Substitutions in a nanobody against the OCT domain of Obg

The target was the OCT domain of the GTPase Obg from Mycobacterium marinum.

Target sequence: PVPVDDSGFDVQADGHGGFVVTGARPERWIGQTNFDNDEAVGYLADRLARLGVEEELLRLGAKPGCAVTIGEMTFDWEP

Starting nanobody, numbered sequentially along the chain: EVQLVESGGGVVQPGGSLRLSCAASGFTFSRYFMYWYRQAAGIERELIASISTSGSTKYVDSVKGRFTISRDNSENTMYLQMNSLRAEDTGLYYCAKSRFPGPWRPRNGKGLDYWGQGTLVTVSS

The two are predicted to dock like this:
Amino acid sequence: PVPVDDSGFDVQADGHGGFVVTGARPERWIGQTNFDNDEAVGYLADRLARLGVEEELLRLGAKPGCAVTIGEMTFDWEP
Amino acid sequence: EVQLVESGGGVVQPGGSLRLSCAASGFTFSRYFMYWYRQAAGIERELIASISTSGSTKYVDSVKGRFTISRDNSENTMYLQMNSLRAEDTGLYYCAKSRFPGPWRPRNGKGLDYWGQGTLVTVSS
């Protein structure tokens, strides 16, 4: 049988009103993004949305303005 | 080159109405949050309304029920309908776009919203 990653990402509450996103793909995308380049950030945002990160945050009850950490980056998330 | 061009400002009496427009170009309009800011003399520029990529809106308390933000993604245009205008609404009104598409605002980045030159609204009796 082929080993499979059971998820492409995981979202966990950090205990302080924020969330941490882990997973090979979202963390790699963060590492690949030049945050001084608006088009690159646009690609990142599209990839995160298509992967389902925003949907999972909503499912877990994330509030507007909460901190979300992916890899070495922390965002204020404002749906 | 991002361009945001505000129009529709003018002089109105208290209780009057105005509709502001913001024509946008140079970016994929539908992927960005859009905002209206205003600046009165002696006061910091303040955010008064926002509209998300899906059309969800937020307002500061001082304009709730009187102002309505909307967008037309097919025309790359955002609007602000201002009703029941008061003298305190006098100021320079700017449209702005988020630096980043979608809801992600990096904390360690210096995200500056882009905005235009503004359109003047004067409410005088």
């Amino acid at each position: 049988p082929v080993p499979v990653d059971d998820s492409g990402f995981d979202v966990q509450a950090d205990g302080h009103g924020g969330f941490v996103v882990t997973g090979a793909r979202p963390e790699r995308w963060i590492g690949q993004t030049n945050f001084d380049n608006d088009e690159a950030v646009g690609y990142l945002a599209d990839r995160l949305a298509r992967l389902g990160v925003e949907e999972e945050l909503l499912r877990l009850g994330a509030k507007p303005g909460c901190a979300v950490t992916i890899g070495e980056m922390t965002f204020d998330w404002e749906p | 080159e991002v361009q945001l061009v505000e129009s529709g400002g003018g002089v109105v009496q208290p209780g009057g109405s105005l509709r502001l427009s913001c024509a946008a170009s140079g970016f994929t309009f539908s992927r960005y949050f859009m905002y209206w800011y205003r600046q009165a003399a002696g006061i910091e520029r303040e955010l008064i309304a926002s509209i998300s990529t899906s059309g969800s809106t937020k307002y500061v308390d001082s304009v709730k029920g009187r102002f309505t933000i909307s967008r037309d993604n097919s025309e790359n245009t955002m609007y602000l309908q201002m009703n029941s205008l008061r003298a305190e609404d006098t100021g320079l009104y700017y449209c702005a776009k988020s630096r980043f598409p979608g809801p992600w605002r990096p904390r360690n980045g210096k995200g500056l919203d882009y905005w235009g030159q503004g359109t003047l609204v004067t409410v005088s009796s």

All structures and binding changes described here were predicted by computation, not measured.

The first variant was P103R/R107P, in the binder's CDR3. P103 lay against target W77 and made a backbone hydrogen bond with E78, while R107 paired its backbone with target T74 and formed a salt bridge with D76. On this prediction, the pair would make binding weaker. The binder could no longer be placed reliably. Proline has no amide hydrogen to offer a strand, which may have mattered at 107, but either substitution could have been responsible.

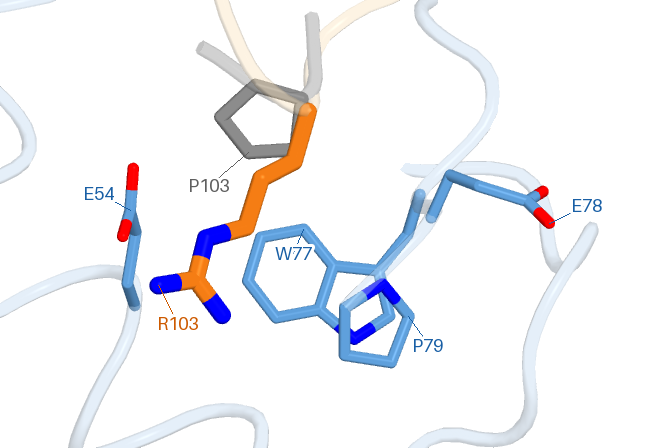
P103R, with the old side chain in gray, the new one in orange, and target E54, W77, E78 and P79 in blue. Throughout, dashed lines are the polar contacts of just the one model drawn; the discussion ignores those that don't recur across predictions.

P103H/P106K replaced the same proline along with P106, which rested on target F35 and F75. The binder was then predicted to hold the target more loosely than the incumbent, still the starting design. Its position was uncertain; possibly the two prolines had kept the loop in shape against these aromatic residues.

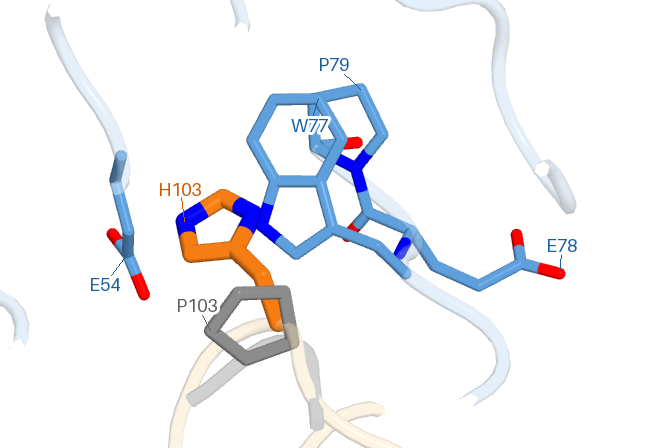
P103H beside target E54, W77, E78 and P79.

R99Y/P103Y put tyrosines in place of the proline at target W77 and the arginine that formed a salt bridge with target D38. The computed effect was to weaken binding. No dependable pose emerged, so lost charge pairing and a disturbed loop were only plausible explanations.

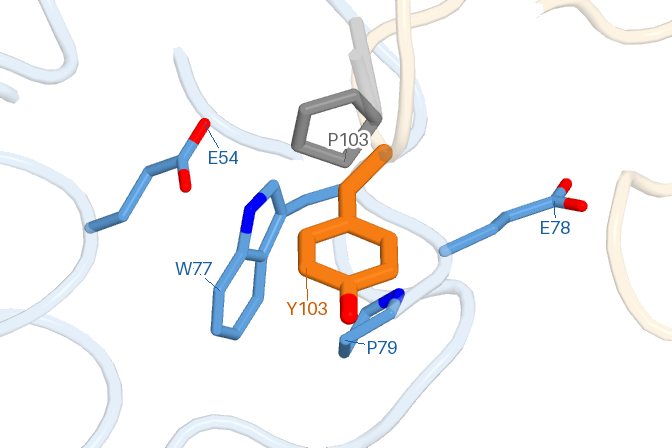
P103Y with target E54, W77, E78 and P79.

R105Y/Y114L changed R105, whose backbone bonded to that of target D76, and Y114, which had no consistent contact. With both in place, the binder roughly matched the incumbent in predicted binding, and neither was kept. Y105 preserved the backbone bond, suggesting that the main chain mattered most here. Binder R31 lost target G42, and binder K58 its salt bridge to E78, at no evident net cost.

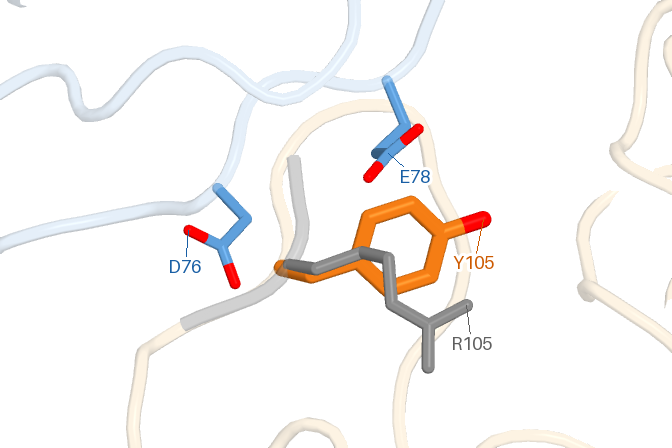
R105Y near target D76 and E78.

In P101N/R107Y, the proline had touched target G42 and the arginine had held T74 and D76. This variant likely ranked alongside the incumbent as a binder, and was not carried forward. N101 made no lasting contact, and Y107 lay along target T74, F75 and D76 without the salt bridge or backbone bond. Binder R31 also let go. New hydrogen bonds from binder Y35 to target D76 and binder T53 to target E78 may have compensated.

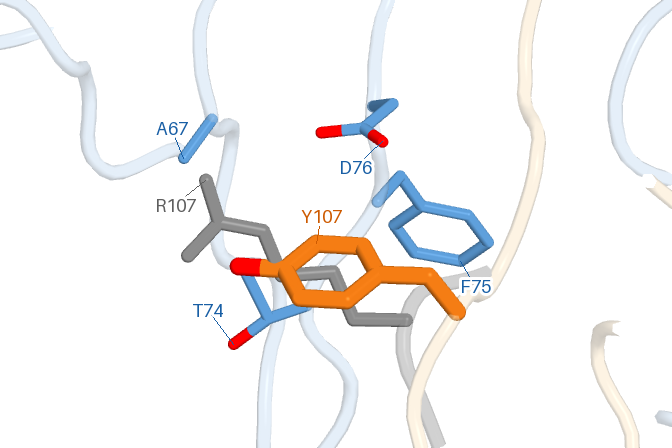
R107Y with target A67, T74, F75 and D76.

P103L/R105L placed leucines at the two positions whose backbones paired with target E78 and D76. It was modelled as an affinity-reducing change, and gave no trustworthy pose. Since position 105 had accepted tyrosine, suspicion fell mainly on the loss of P103, though that was not isolated.

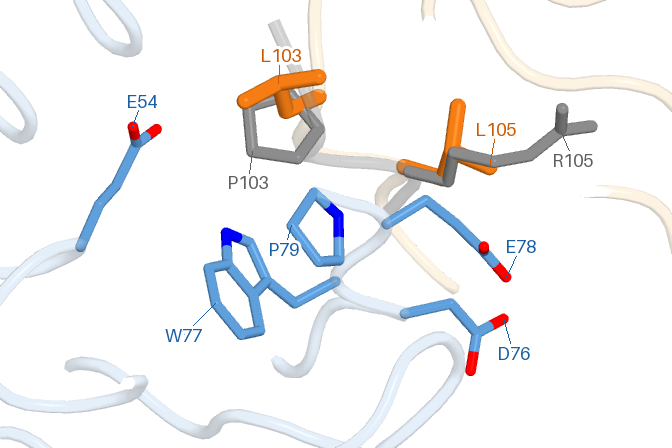
P103L/R105L with target E54 and D76 through P79.

F33N/K58R changed two binder residues at target E78: F33 in CDR1 leaned against it, and K58 in CDR2 formed a salt bridge with it. By this prediction, the pair would make binding much stronger, and it became the incumbent. N33 hydrogen-bonded to the E78 backbone, while R58 only grazed target P64 and E78. Binder Y35 gained a hydrogen bond to E78, and binder R99 reached target F35 and D36, although contacts with G42 and A45 were lost elsewhere. A small amide probably suited the polar surroundings of E78 better than a phenyl ring, but the credit belonged to the pair.

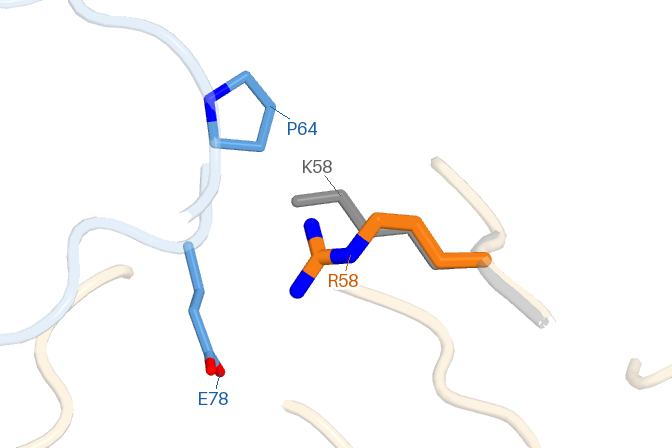
K58R near target P64 and E78, with the old binder laid onto the new pose.

Next came S52T/F100I. In the new incumbent, S52 in CDR2 hydrogen-bonded to the backbone of target P79, and F100 sat among target F35, V41, L44, A45 and F75. After these substitutions, the binder was expected to grip more tightly than the incumbent, and both were carried forward. T52 kept the hydrogen bond and added packing against E78 and P79, I100 retained F35, V41 and F75, and binder P103 settled against E78. Threonine's extra methyl may have improved the fit, or the smaller isoleucine may have let the loop seat better.

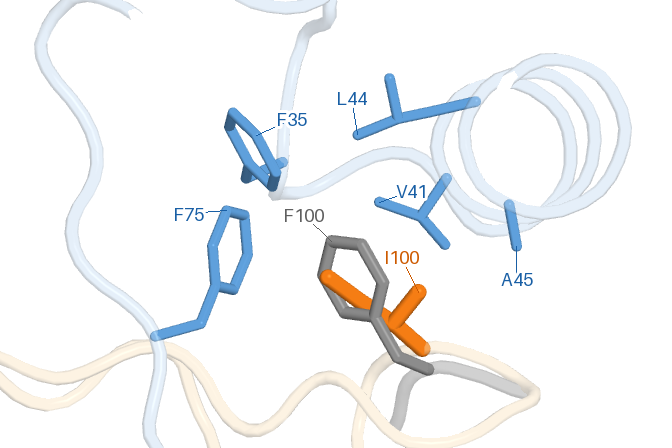
F100I among target F35, V41, L44, A45 and F75.

I100T/W104V changed that isoleucine together with W104, which filled a pocket lined by target L48, V53, L57, V68, I70, F75 and W77 and hydrogen-bonded to E54. The predicted effect was to weaken binding greatly. No reliable complex was found. Valine was presumably too small for the pocket, and threonine brought a hydroxyl to a nonpolar patch.

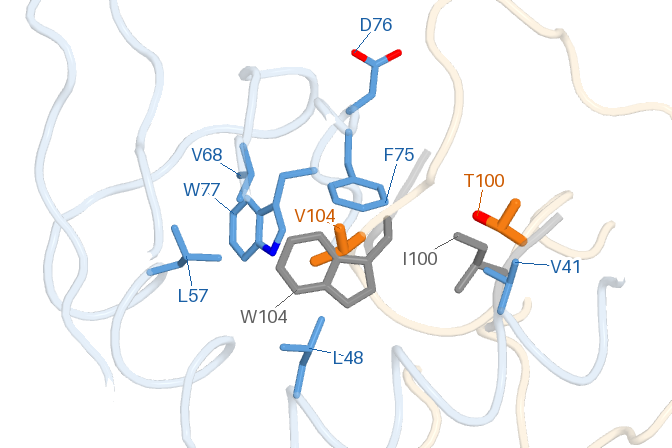
I100T/W104V with target V41, L48, L57, V68, F75 and W77.

R58I/I100E replaced an arginine that now only brushed target P64 and G65, and the isoleucine on F35, V41 and F75. So altered, the binder fell far short of the incumbent in computed binding, and its placement was unresolved. As R58 touched so little, the likelier cause was the cost of burying a carboxylate against hydrophobic side chains.

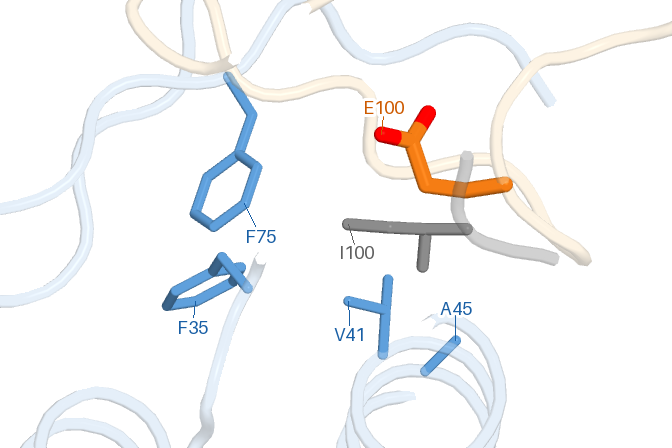
I100E with target F35, V41, A45 and F75.

R58D/P103R changed the same peripheral arginine and P103, by now nestled against target E54, W77 and E78. The variant likely ranked far below the incumbent as a binder. There was no credible pose to interpret, but the two nearby glutamates did not appear to make arginine a useful substitute for the compact, rigid proline.

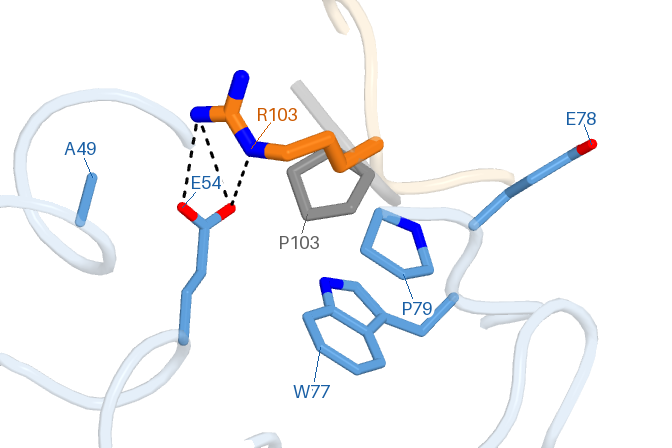
P103R with target A49, E54, W77, E78 and P79.

R58W/W104M put tryptophan at the edge, near target P64 and G65, and methionine in the pocket that W104 had occupied. This was predicted to be a strongly affinity-reducing change. W58 found no steady partner. M104 reached only target L48, V68, F75 and W77 and lacked the bond to E54, while binder Y35 and T52 lost packing against target E78, and T52 its bond to P79. An underfilled pocket seemed the likely problem, though W58 might have disturbed CDR2.

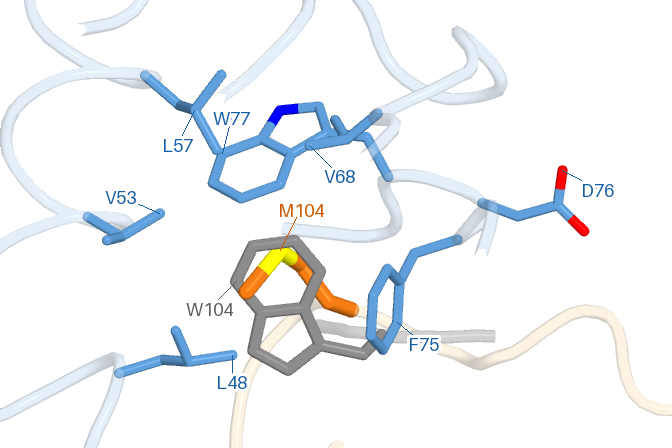
W104M among target L48, V53, L57, V68, F75 and W77.

In S56L/R99F, the serine had skimmed target P79, while the arginine had hydrogen-bonded to the backbones of target F35 and D36 and paired with D38. Afterward, the modelled binder held on more loosely than the incumbent. L56 met target P64, F99 lay against F35, D38 and V41, and binder N108 gained bonds to the target backbone at E72 and T74. These gains apparently did not repay the loss of arginine's polar contacts, which a phenyl ring cannot reproduce.

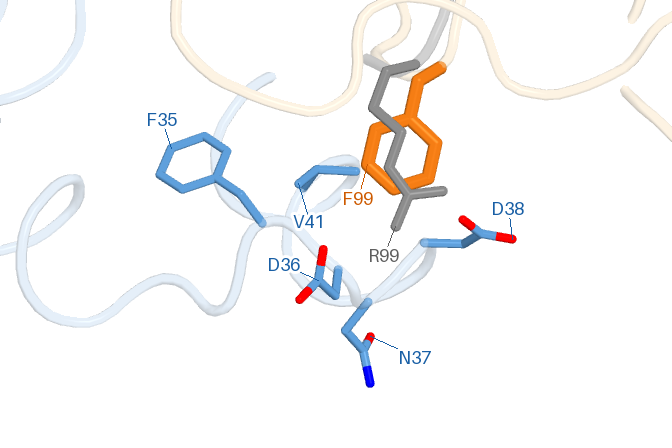
R99F beside target F35, D36, N37, D38 and V41.

R99I/I100W exchanged that same arginine and the neighboring isoleucine on target F35, V41 and F75. In the prediction, this weakened binding sharply. I99 touched D38 and V41 with no polar bonds. W100 added target L44 and A45, the same reach that phenylalanine had shown, so a longer list of contacts was no guide. Losing the arginine probably hurt, and the bulky indole may have added strain.

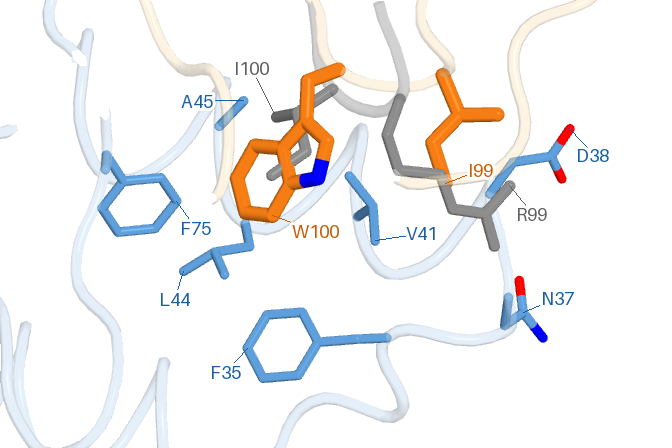
R99I/I100W with target F35, D38, V41, L44, A45 and F75.

R99G/R107S replaced the arginines that formed salt bridges with target D38 and D76. With these substitutions, the binder underperformed the incumbent in predicted binding. G99 scarcely reached target V41, while S107 kept the backbone pairing with T74 and added another hydrogen bond there. Both salt bridges were gone, as was the bond from binder S54 to target P79. Because the earlier variant carrying R107Y had given up the D76 bridge without net harm, R99 looked the more important loss.

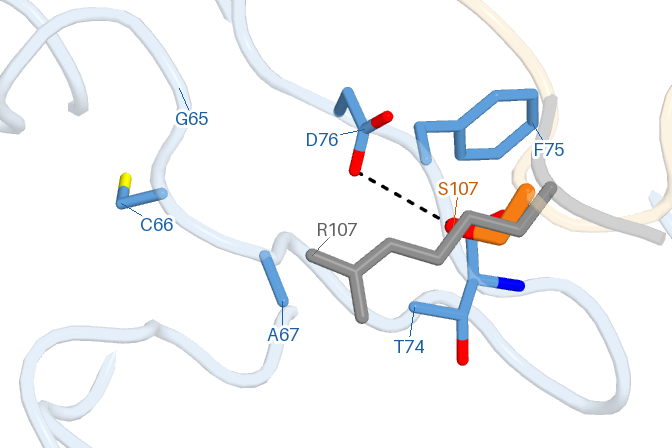
R107S near target A67, T74, F75 and D76.

W104F/R107P changed the pocket tryptophan and the arginine lying along target A67, T74 and D76. As a binder, this variant was predicted to rank far below the incumbent. F104 stayed in the pocket but missed target V53 and I70 and could not hydrogen-bond to E54. P107 touched only target M73, having lost the backbone pairing and salt bridge. Both probably contributed, and their effects could not be separated.

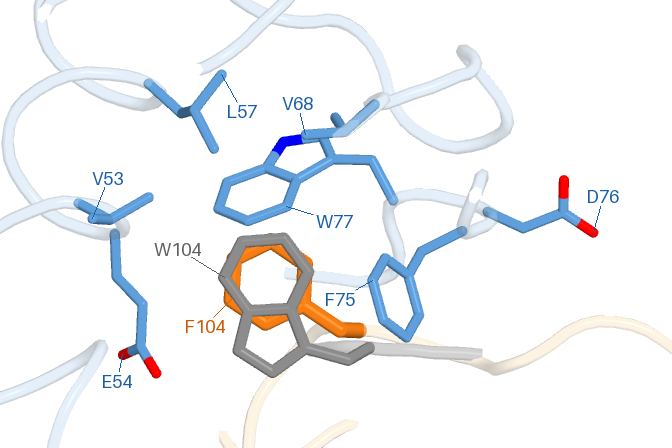
W104F among target V53, E54, L57, V68, F75 and W77.

The best design overall carried F33N/S52T/K58R/F100I. It was predicted to bind far better than the starting nanobody, and its interface was modelled with confidence.

Final sequence: EVQLVESGGGVVQPGGSLRLSCAASGFTFSRYNMYWYRQAAGIERELIASITTSGSTRYVDSVKGRFTISRDNSENTMYLQMNSLRAEDTGLYYCAKSRIPGPWRPRNGKGLDYWGQGTLVTVSS

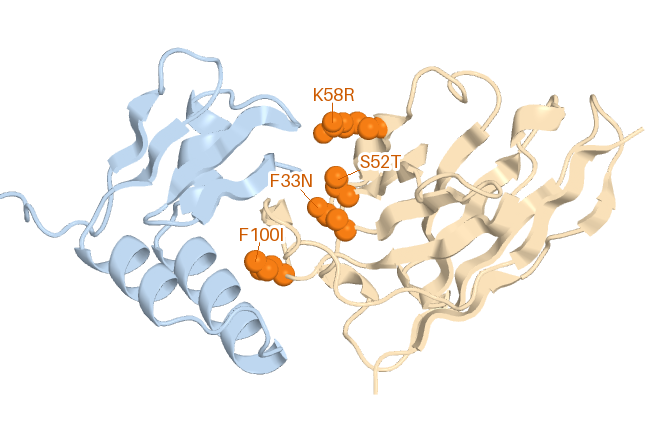
The final complex, with the target in pale blue, the binder in pale orange and the side chains that differ from the start as orange spheres.

Since substitutions always came in pairs, the preferences of single positions remained inferences. The predictions favored a binder whose CDR3 carried the interface: tryptophan at 104 to fill the hydrophobic pocket and bond to target E54, proline at 103 against target W77, a moderately sized hydrophobe such as isoleucine at 100, and arginine at 99 to engage target D38 and the nearby backbone. Binder residues 103, 105 and 107 paired their main chains with target E78, D76 and T74, and tyrosine was tolerated at 105 or 107 in the starting design.

Around target E78 and P79, the predictions favored small hydrogen-bonding side chains, binder N33 and T52, supported by Y35 and S54, while position 58 ended up making little contact. The changes they argued against were shrinking W104, replacing P103 or R99, putting a polar, charged or very bulky residue at 100, and introducing proline at 107.